Tuning a minibinder against a Staphylococcus MutT/nudix family protein

The target is a MutT/nudix family protein from Staphylococcus.

Target sequence: MNQPKVQVSCVLKDDNRVLMIRRVKKKAHTYMQLIPAGGHVELGESLREAVVREMAEETGVQMIEPQLIGVITFISDVDGSHNVCFMHWSEAYTGNVETREPDKVVPEWTKRDELTTNVDIPFYYREFFKQYERNDNHFVNCTVKFIENGEINVFFD

Starting binder: NEIAEKLKSELKDALAKGEYSAEAYAKFEDEFFENIDDMSESEQREVARLLWAFEDKMAVFFR

Predicted structure:
Amino acid sequence: MNQPKVQVSCVLKDDNRVLMIRRVKKKAHTYMQLIPAGGHVELGESLREAVVREMAEETGVQMIEPQLIGVITFISDVDGSHNVCFMHWSEAYTGNVETREPDKVVPEWTKRDELTTNVDIPFYYREFFKQYERNDNHFVNCTVKFIENGEINVFFD
Amino acid sequence: NEIAEKLKSELKDALAKGEYSAEAYAKFEDEFFENIDDMSESEQREVARLLWAFEDKMAVFFR
Repeated sequence: MNQPKVQVSCVLKDDNRVLMIRRVKKKAHTYMQLIPAGGHVELGESLREAVVREMAEETGVQMIEPQLIGVITFISDVDGSHNVCFMHWSEAYTGNVETREPDKVVPEWTKRDELTTNVDIPFYYREFFKQYERNDNHFVNCTVKFIENGEINVFFD
Repeated sequence: NEIAEKLKSELKDALAKGEYSAEAYAKFEDEFFENIDDMSESEQREVARLLWAFEDKMAVFFR
């Protein structure tokens, strides 16, 4: 029986572009997807500590003052996983973007205006950011359920 | 690549006909990953985008 896991994620904005992660590990379900940087919270970390660490590990940059903007709860009836992912946004950083884990992820700048329309970005991230924009940047509470029959149910509270 | 062209054609046909199911998606996804090493990066991207378009059609939104 799986237990809920805590994750963090962040989009880093720089001018008219946003920093994302291209998944490049072959044979992974997520291969070729473009997603926000992030990962699991480790024992002893705050959400802020975890998201700063994950961004640095994946991209080499040090984020400054990431803002918590919402949560996506992923629940899968297919594999039993349950992940609570705290979504962040940042507009400031130091350091240079570099590929640190070339067998897993490659950082990629994409246009900010395409964050909600780029088909390489999973639809639940695209919808999350659409909702965030429509709600005047208020906190977004989203649940994504992967159903055994293949349906993917998306709820906004 | 012949396999890539077959997959693209079948996915486009399923999307055009509205024939969506978890079983169909799983079969397309399995064939993609079984043959991924035989595809160029461009071919992989094209097939993946069609798979994601297929997956998008399986989403149900609630308010």

Every structure and outcome here is a computational prediction, with no experiment to confirm it.

1. Does F62→Y sacrifice predicted binding strength? Result: No, strength is preserved. The substitution adds a hydroxyl to a ring in the binder's C-terminal strand. Neither version settles into a reliable position on the target, so there are no contacts to compare. The starting binder remains the parent sequence, the best design so far and the base for each candidate.

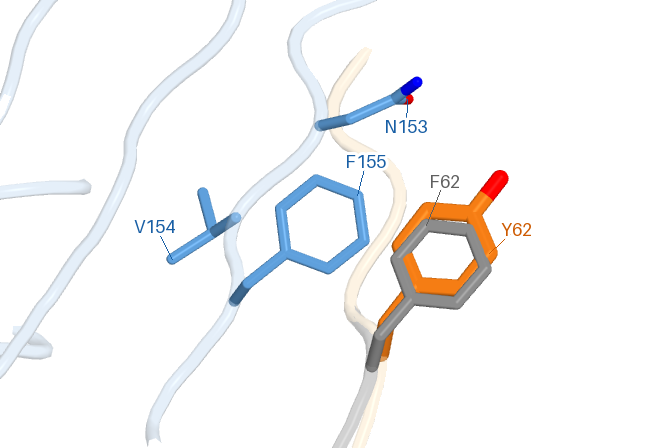
F62→Y near target N153, V154 and F155, with the old side chain gray, the new one orange and target residues blue. Dashes in these pictures mark polar contacts in a single prediction; the text goes by what most predictions agree on, which may be fewer bonds.

2. Is the predicted effect of F61→L on affinity positive, negative, or null? Result: Null. Leucine keeps this strand position hydrophobic while giving up the ring. The binder's placement is still uncertain, and the parent sequence stays.

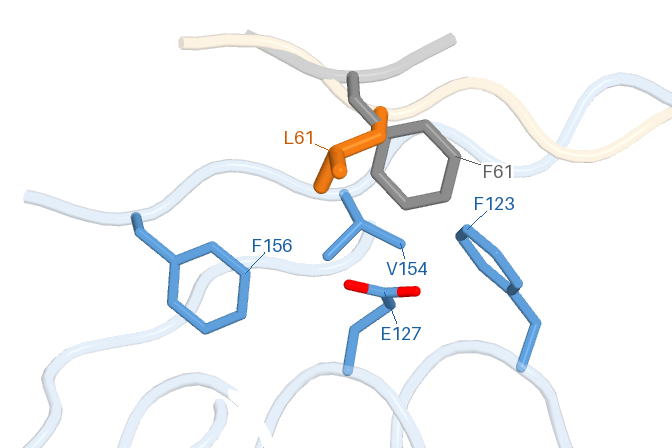
F61→L with target F123, E127, V154 and F156.

3. If you tried R49→V + V60→E + F62→N, what would you expect for modelled binding? Result: A decline. The third helix loses a positive charge, and two hydrophobic strand residues turn polar. With neither design convincingly docked, contacts cannot explain the drop.

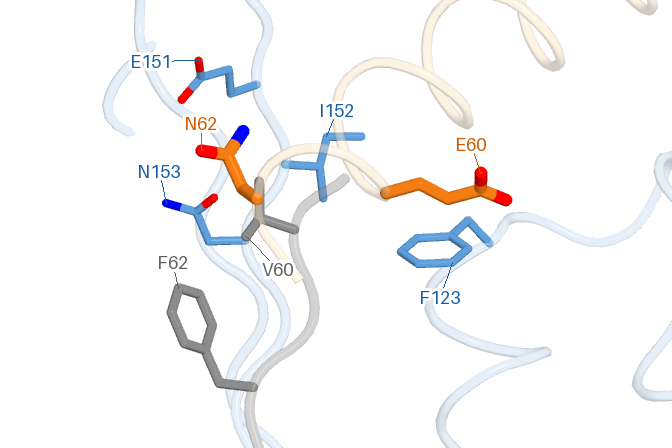
V60→E and F62→N near target F123, E151, I152 and N153, with the old binder overlaid on the new pose.

4. Does F33→E + R45→K make the binder stickier in the prediction? Result: No, about equally sticky. An acid replaces a ring on the second helix, while the third helix swaps one positive residue for another. No dependable binding mode emerges, so the tie says little about either position.

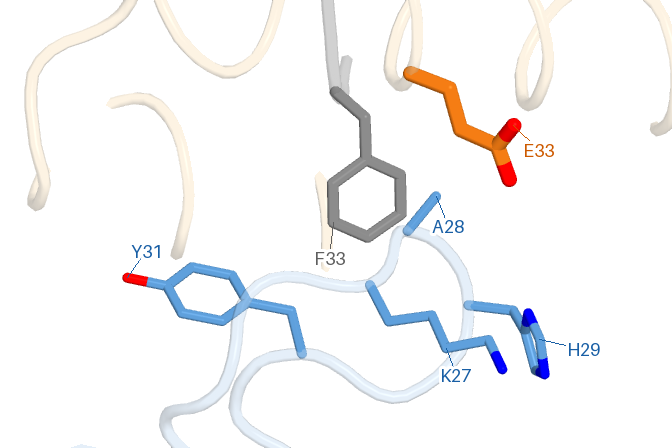
F33→E with target K27, A28, H29 and Y31.

5. Which direction does predicted binding move with D37→E + D56→N + F62→E + R63→K? Result: Downward. Acid in place of the ring at binder position 62 is the most drastic change chemically, but the docking remains too uncertain to single it out. The parent sequence is unchanged.

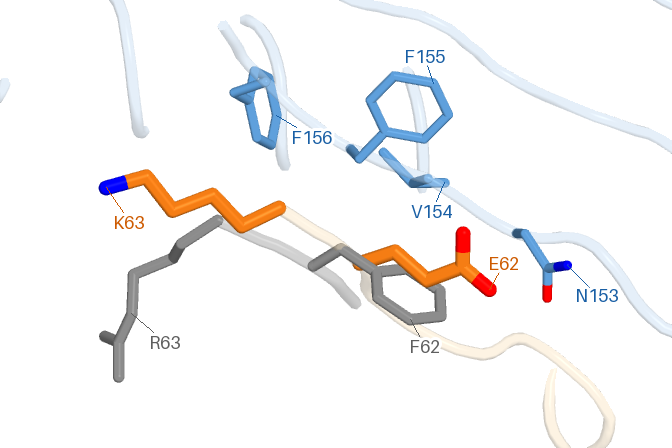
F62→E and R63→K beside target N153 through F156.

6. Is the M58→Y + V60→L variant predicted to bind worse than the parent sequence? Result: Yes, worse. Both side chains grow where the binder's third helix gives way to its strand. There is still no trustworthy interface from which to read a cause, and the pair is dropped.

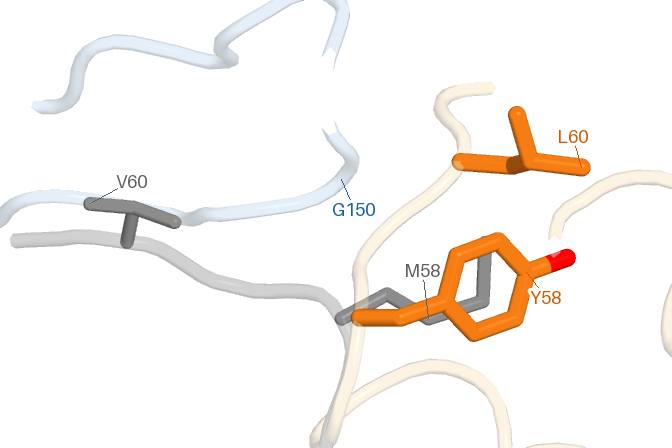
M58→Y and V60→L near target G150, with the old binder overlaid on the new pose.

7. Does I36→Y + A48→L sacrifice predicted binding strength? Result: No, strength improves, and the binder now has a well-defined position. Its Y36, on the second helix, lies against target K26 and Y31 and hydrogen bonds to the backbone of K27. Its L48, on the third helix, meets target Y31 and M32.

The larger side chains plausibly grip this loop and the adjoining strand from two helices at once, though their contributions cannot be separated. Both enter the parent sequence.

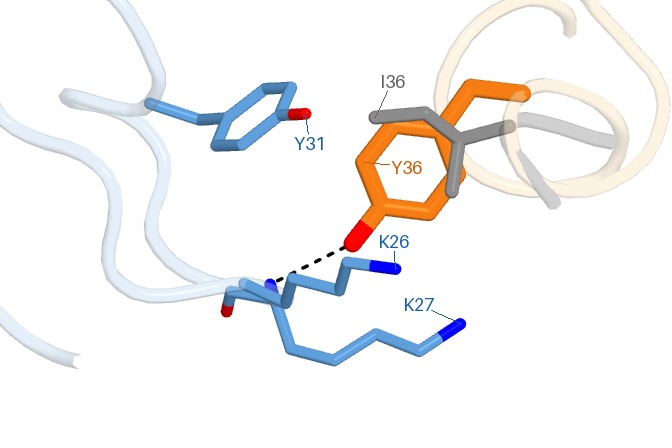
I36→Y with target K26, K27 and Y31.

8. Is the predicted effect of D56→A on affinity positive, negative, or null? Result: Positive. Binder D56, on the third helix, forms a salt bridge with target R126, whereas alanine rests against target F123. A methyl group probably suits that aromatic surface better than a carboxylate, which is costly to strip of water.

Elsewhere, binder L48 and W52 gain contacts with target H29, and binder F33 shifts from target Y31 to A28. Binder Y36 loses target Y31, and binder D37 its salt bridge to target K26. A56 is carried forward.

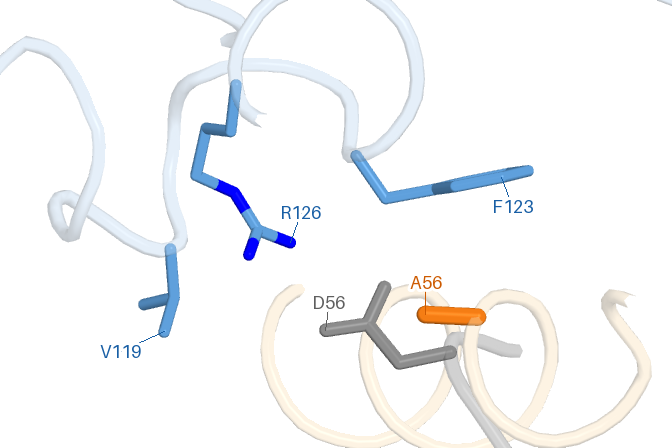
D56→A with target V119, F123 and R126.

9. If you tried E29→K + F33→I, what would you expect for modelled binding? Result: Essentially no change. On the binder's second helix, lysine trades glutamate's hydrogen bond to target H29 for simple contact, and isoleucine gives up the ring's hold on target K27, A28 and H29. New contacts, including binder W52 with target M32 and binder E55 with target F123, may offset the losses. The parent sequence stays.

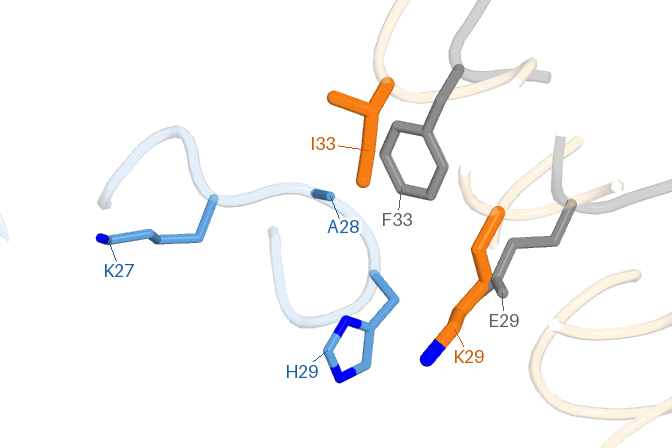
E29→K and F33→I with target K27, A28 and H29.

10. Does R45→G + A56→L make the binder stickier in the prediction? Result: No, far less sticky, and its placement becomes unreliable. Binder R45 sits close to the like-charged target R22, but it also covers target M32 and pairs with D120. Glycine can do neither and tends to weaken helices. Leucine may also be too bulky where alanine meets target F123. Either could be responsible, and neither is kept.

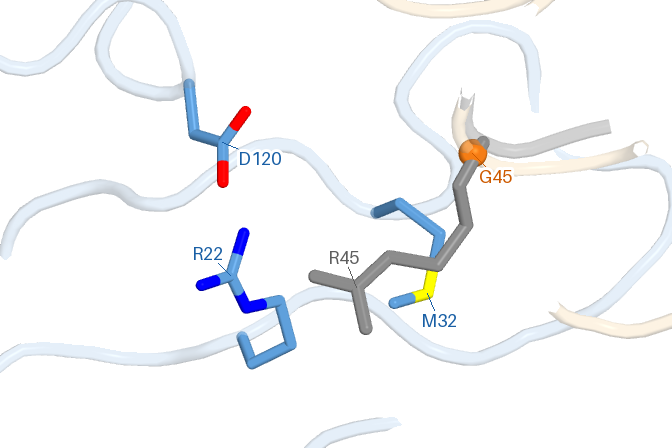
R45→G with target R22, M32 and D120.

11. Which direction does predicted binding move with F33→L + F62→W? Result: Downward. Leucine keeps target K27 and A28 but loses H29. Tryptophan, like the phenylalanine it replaces, lies on target N153 and F155, and it adds a hydrogen bond to N153. However, its backbone bonds only to target V154, no longer also to F156. The larger ring may disturb the pairing of the two strands, although the leucine could share the blame.

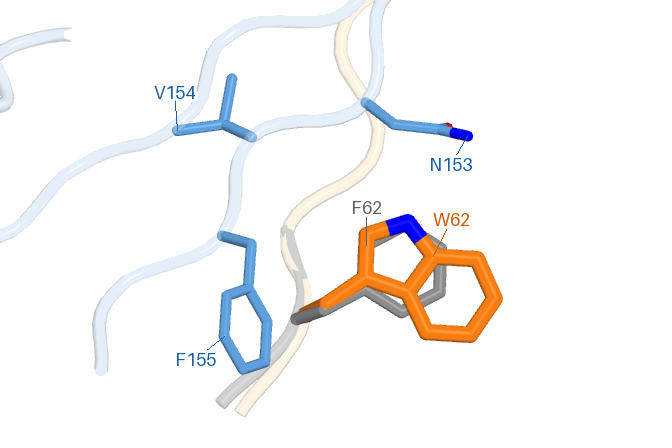
F62→W with target N153, V154 and F155.

12. Is the F61→R + F62→N variant predicted to bind worse than the parent sequence? Result: Yes, worse. Binder F61 nestles against target E127 and V154, while arginine offers only a salt bridge to E127. Asparagine keeps target F155 and the backbone bond to V154, but loses N153 and the bond to F156. The new charge pair apparently cannot make up for removing both rings, so the parent sequence keeps them.

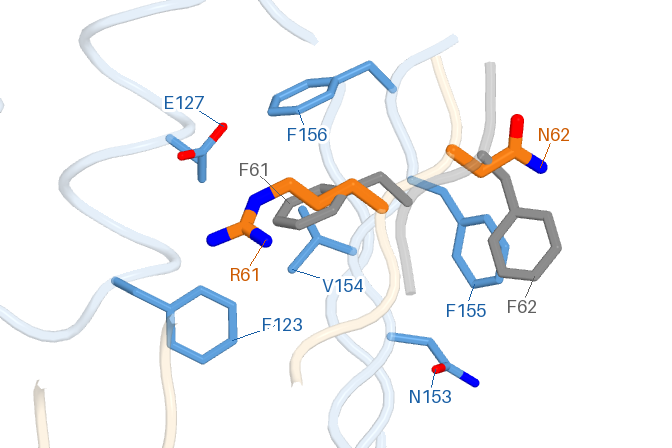
F61→R and F62→N with target F123, E127 and N153 through F156.

13. Does A22→S + Y25→F + A26→L + E41→L sacrifice predicted binding strength? Result: No, strength improves. On the binder's second helix, A22 only grazes target N149 and G150, whereas serine hydrogen bonds to the N149 backbone and touches G150. L26 reaches both residues, where alanine had no lasting contact. F25 loses tyrosine's hydrogen bond to target H29.

On the third helix, L41 merely brushes target Y31 and M32, but binder Q44 gains a hydrogen bond to Y31. A closer fit around the target's N149 turn is a plausible reason for the gain, though no substitution is isolated. All four join the parent sequence.

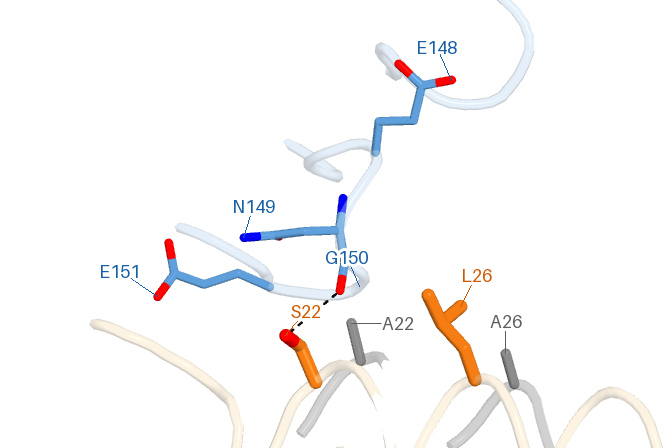
A22→S and A26→L with target E148, N149, G150 and E151.

14. Is the predicted effect of Y36→E + A59→E on affinity positive, negative, or null? Result: Strongly negative, with no reliable docking left. Even with target lysines nearby, glutamate seems a poor stand-in for binder Y36, which covers target Y31 and bonds to the K27 backbone. At binder position 59, a charge replaces a methyl group lying on target F123. Either change could be the damaging one, and both are discarded.

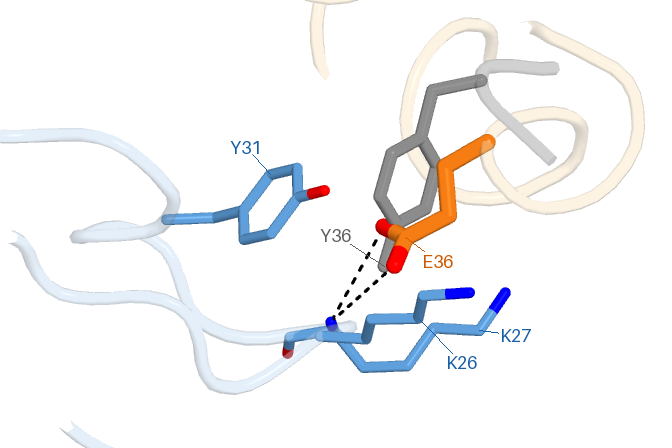
Y36→E with target K26, K27 and Y31.

15. If you tried K12→R, what would you expect for modelled binding? Result: Essentially no change. This position on the binder's first helix keeps its charge and has no lasting contact with the target either way. The parent sequence retains lysine.

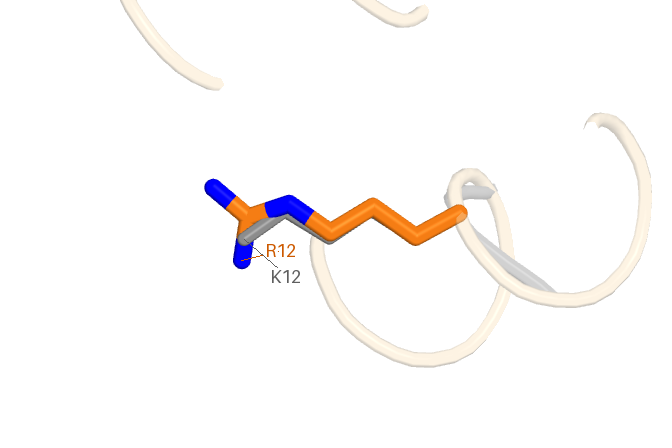
K12→R, with no target residue close enough to draw.

16. Does R45→F + E46→S + A53→Q make the binder stickier in the prediction? Result: Yes, stickier. All three sit on the binder's third helix. Phenylalanine gives up arginine's salt bridge to target D120 and lies against target R22 and M32. This likely replaces repulsion between two arginines with a favorable meeting of ring and positive charge.

Q53 makes firm contact with target V119, which alanine only skims, and binder R49 now reaches V119 too. Position 46 stays clear of the target. The three share the credit and enter the parent sequence together.

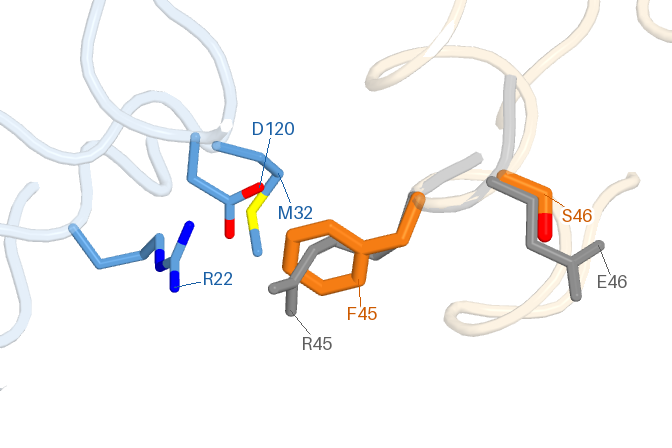
R45→F and E46→S with target R22, M32 and D120.

17. Which direction does predicted binding move with S22→D + D37→E + F45→K? Result: Sharply downward. Aspartate keeps target G150 but loses N149. Binder D37 has a salt bridge to target K26 in the current parent sequence, while the longer glutamate only brushes K27. Lysine keeps target M32 but loses R22, and puts a positive charge back in its vicinity. Each substitution costs a contact, so the fall cannot be assigned to one. None is kept.

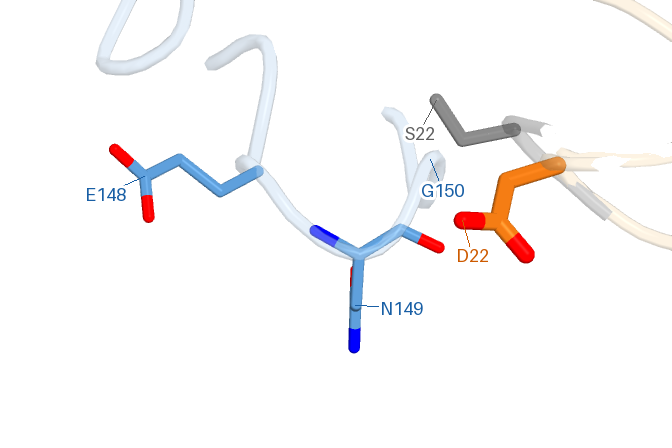
S22→D with target E148, N149 and G150.

18. Is the E29→D + R49→S variant predicted to bind worse than the parent sequence? Result: Yes, far worse. Binder R49 stretches across target V119 and forms a salt bridge with D120. Serine loses that bridge and scarcely reaches V119, and binder W52 loses V119 as well. Either acid at binder position 29 only grazes target H29, so losing the arginine is the likelier cause, though it is not tested alone.

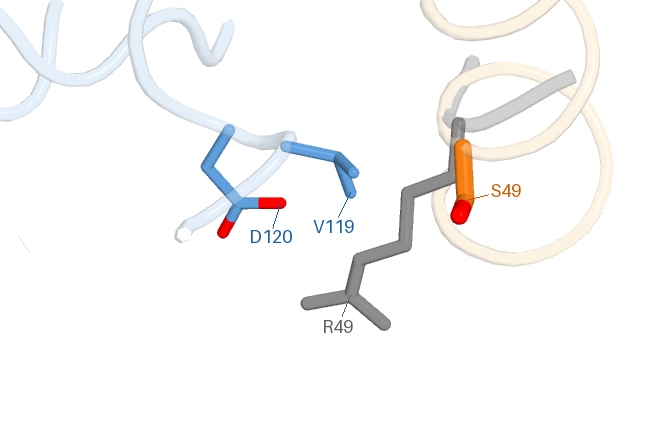
R49→S with target V119 and D120.

19. Does S9→A + E19→S sacrifice predicted binding strength? Result: No, strength is preserved. These positions, in the binder's first helix and the loop after it, make no sustained target contact before or after. The parent sequence stays.

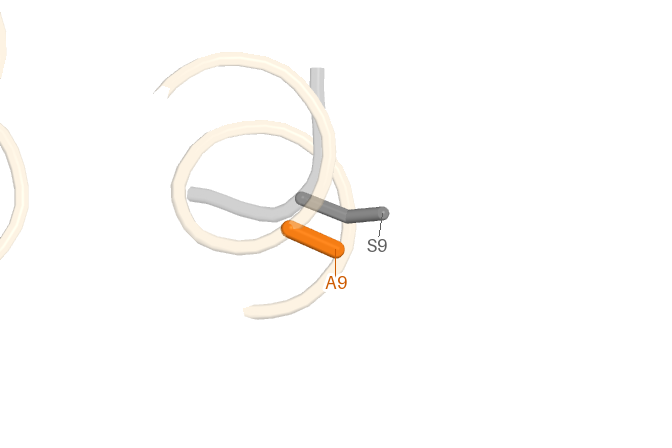
S9→A, with no target residue within drawing range.

The best design overall is candidate 16, which carries I36→Y + A48→L + D56→A + A22→S + Y25→F + A26→L + E41→L + R45→F + E46→S + A53→Q. It is predicted to bind far better than the starting binder, with a confidently modelled interface.

Final binder: NEIAEKLKSELKDALAKGEYSSEAFLKFEDEFFENYDDMSLSEQFSVLRLLWQFEAKMAVFFR

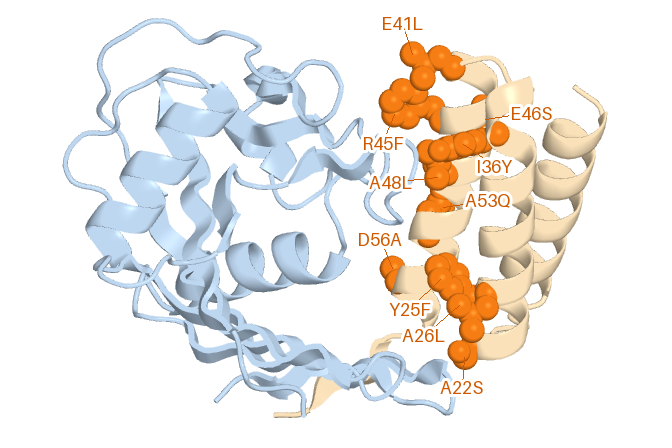
The final complex, with the target pale blue, the binder pale orange and side chains that differ from the start as orange spheres.

What does this target want from a binder? The predictions favor broad aromatic and hydrophobic coverage of target Y31 and M32. Binder F32, F33, Y36, Q44 and L48 gather around Y31, with Q44 adding a hydrogen bond, while F45, L48 and W52 cover M32. Beside target R22, binder position 45 fares best in a design that gives it a neutral ring.

At target V119 and D120, the models favor long or large side chains: binder R49, W52 and Q53. The salt bridges to keep appear to be binder R49 with target D120 and binder D37 with target K26. Against target F123, they favor small nonpolar residues at binder positions 56 and 59, even at the price of a salt bridge to target R126.

They also favor pairing the binder's strand with the target's, through backbone bonds from binder V60 and F62 to target I152 and V154, with phenylalanine at binder positions 61 and 62. Binder S22 supplies a small, neutral partner for target N149 and G150.

The changes to avoid, all seen only in combinations, are acids at binder positions 22, 36 and 59, a longer acid at 37, glycine or lysine at 45, a short side chain at 49, extra bulk at 56 or 62, and polar replacements for the strand's two rings.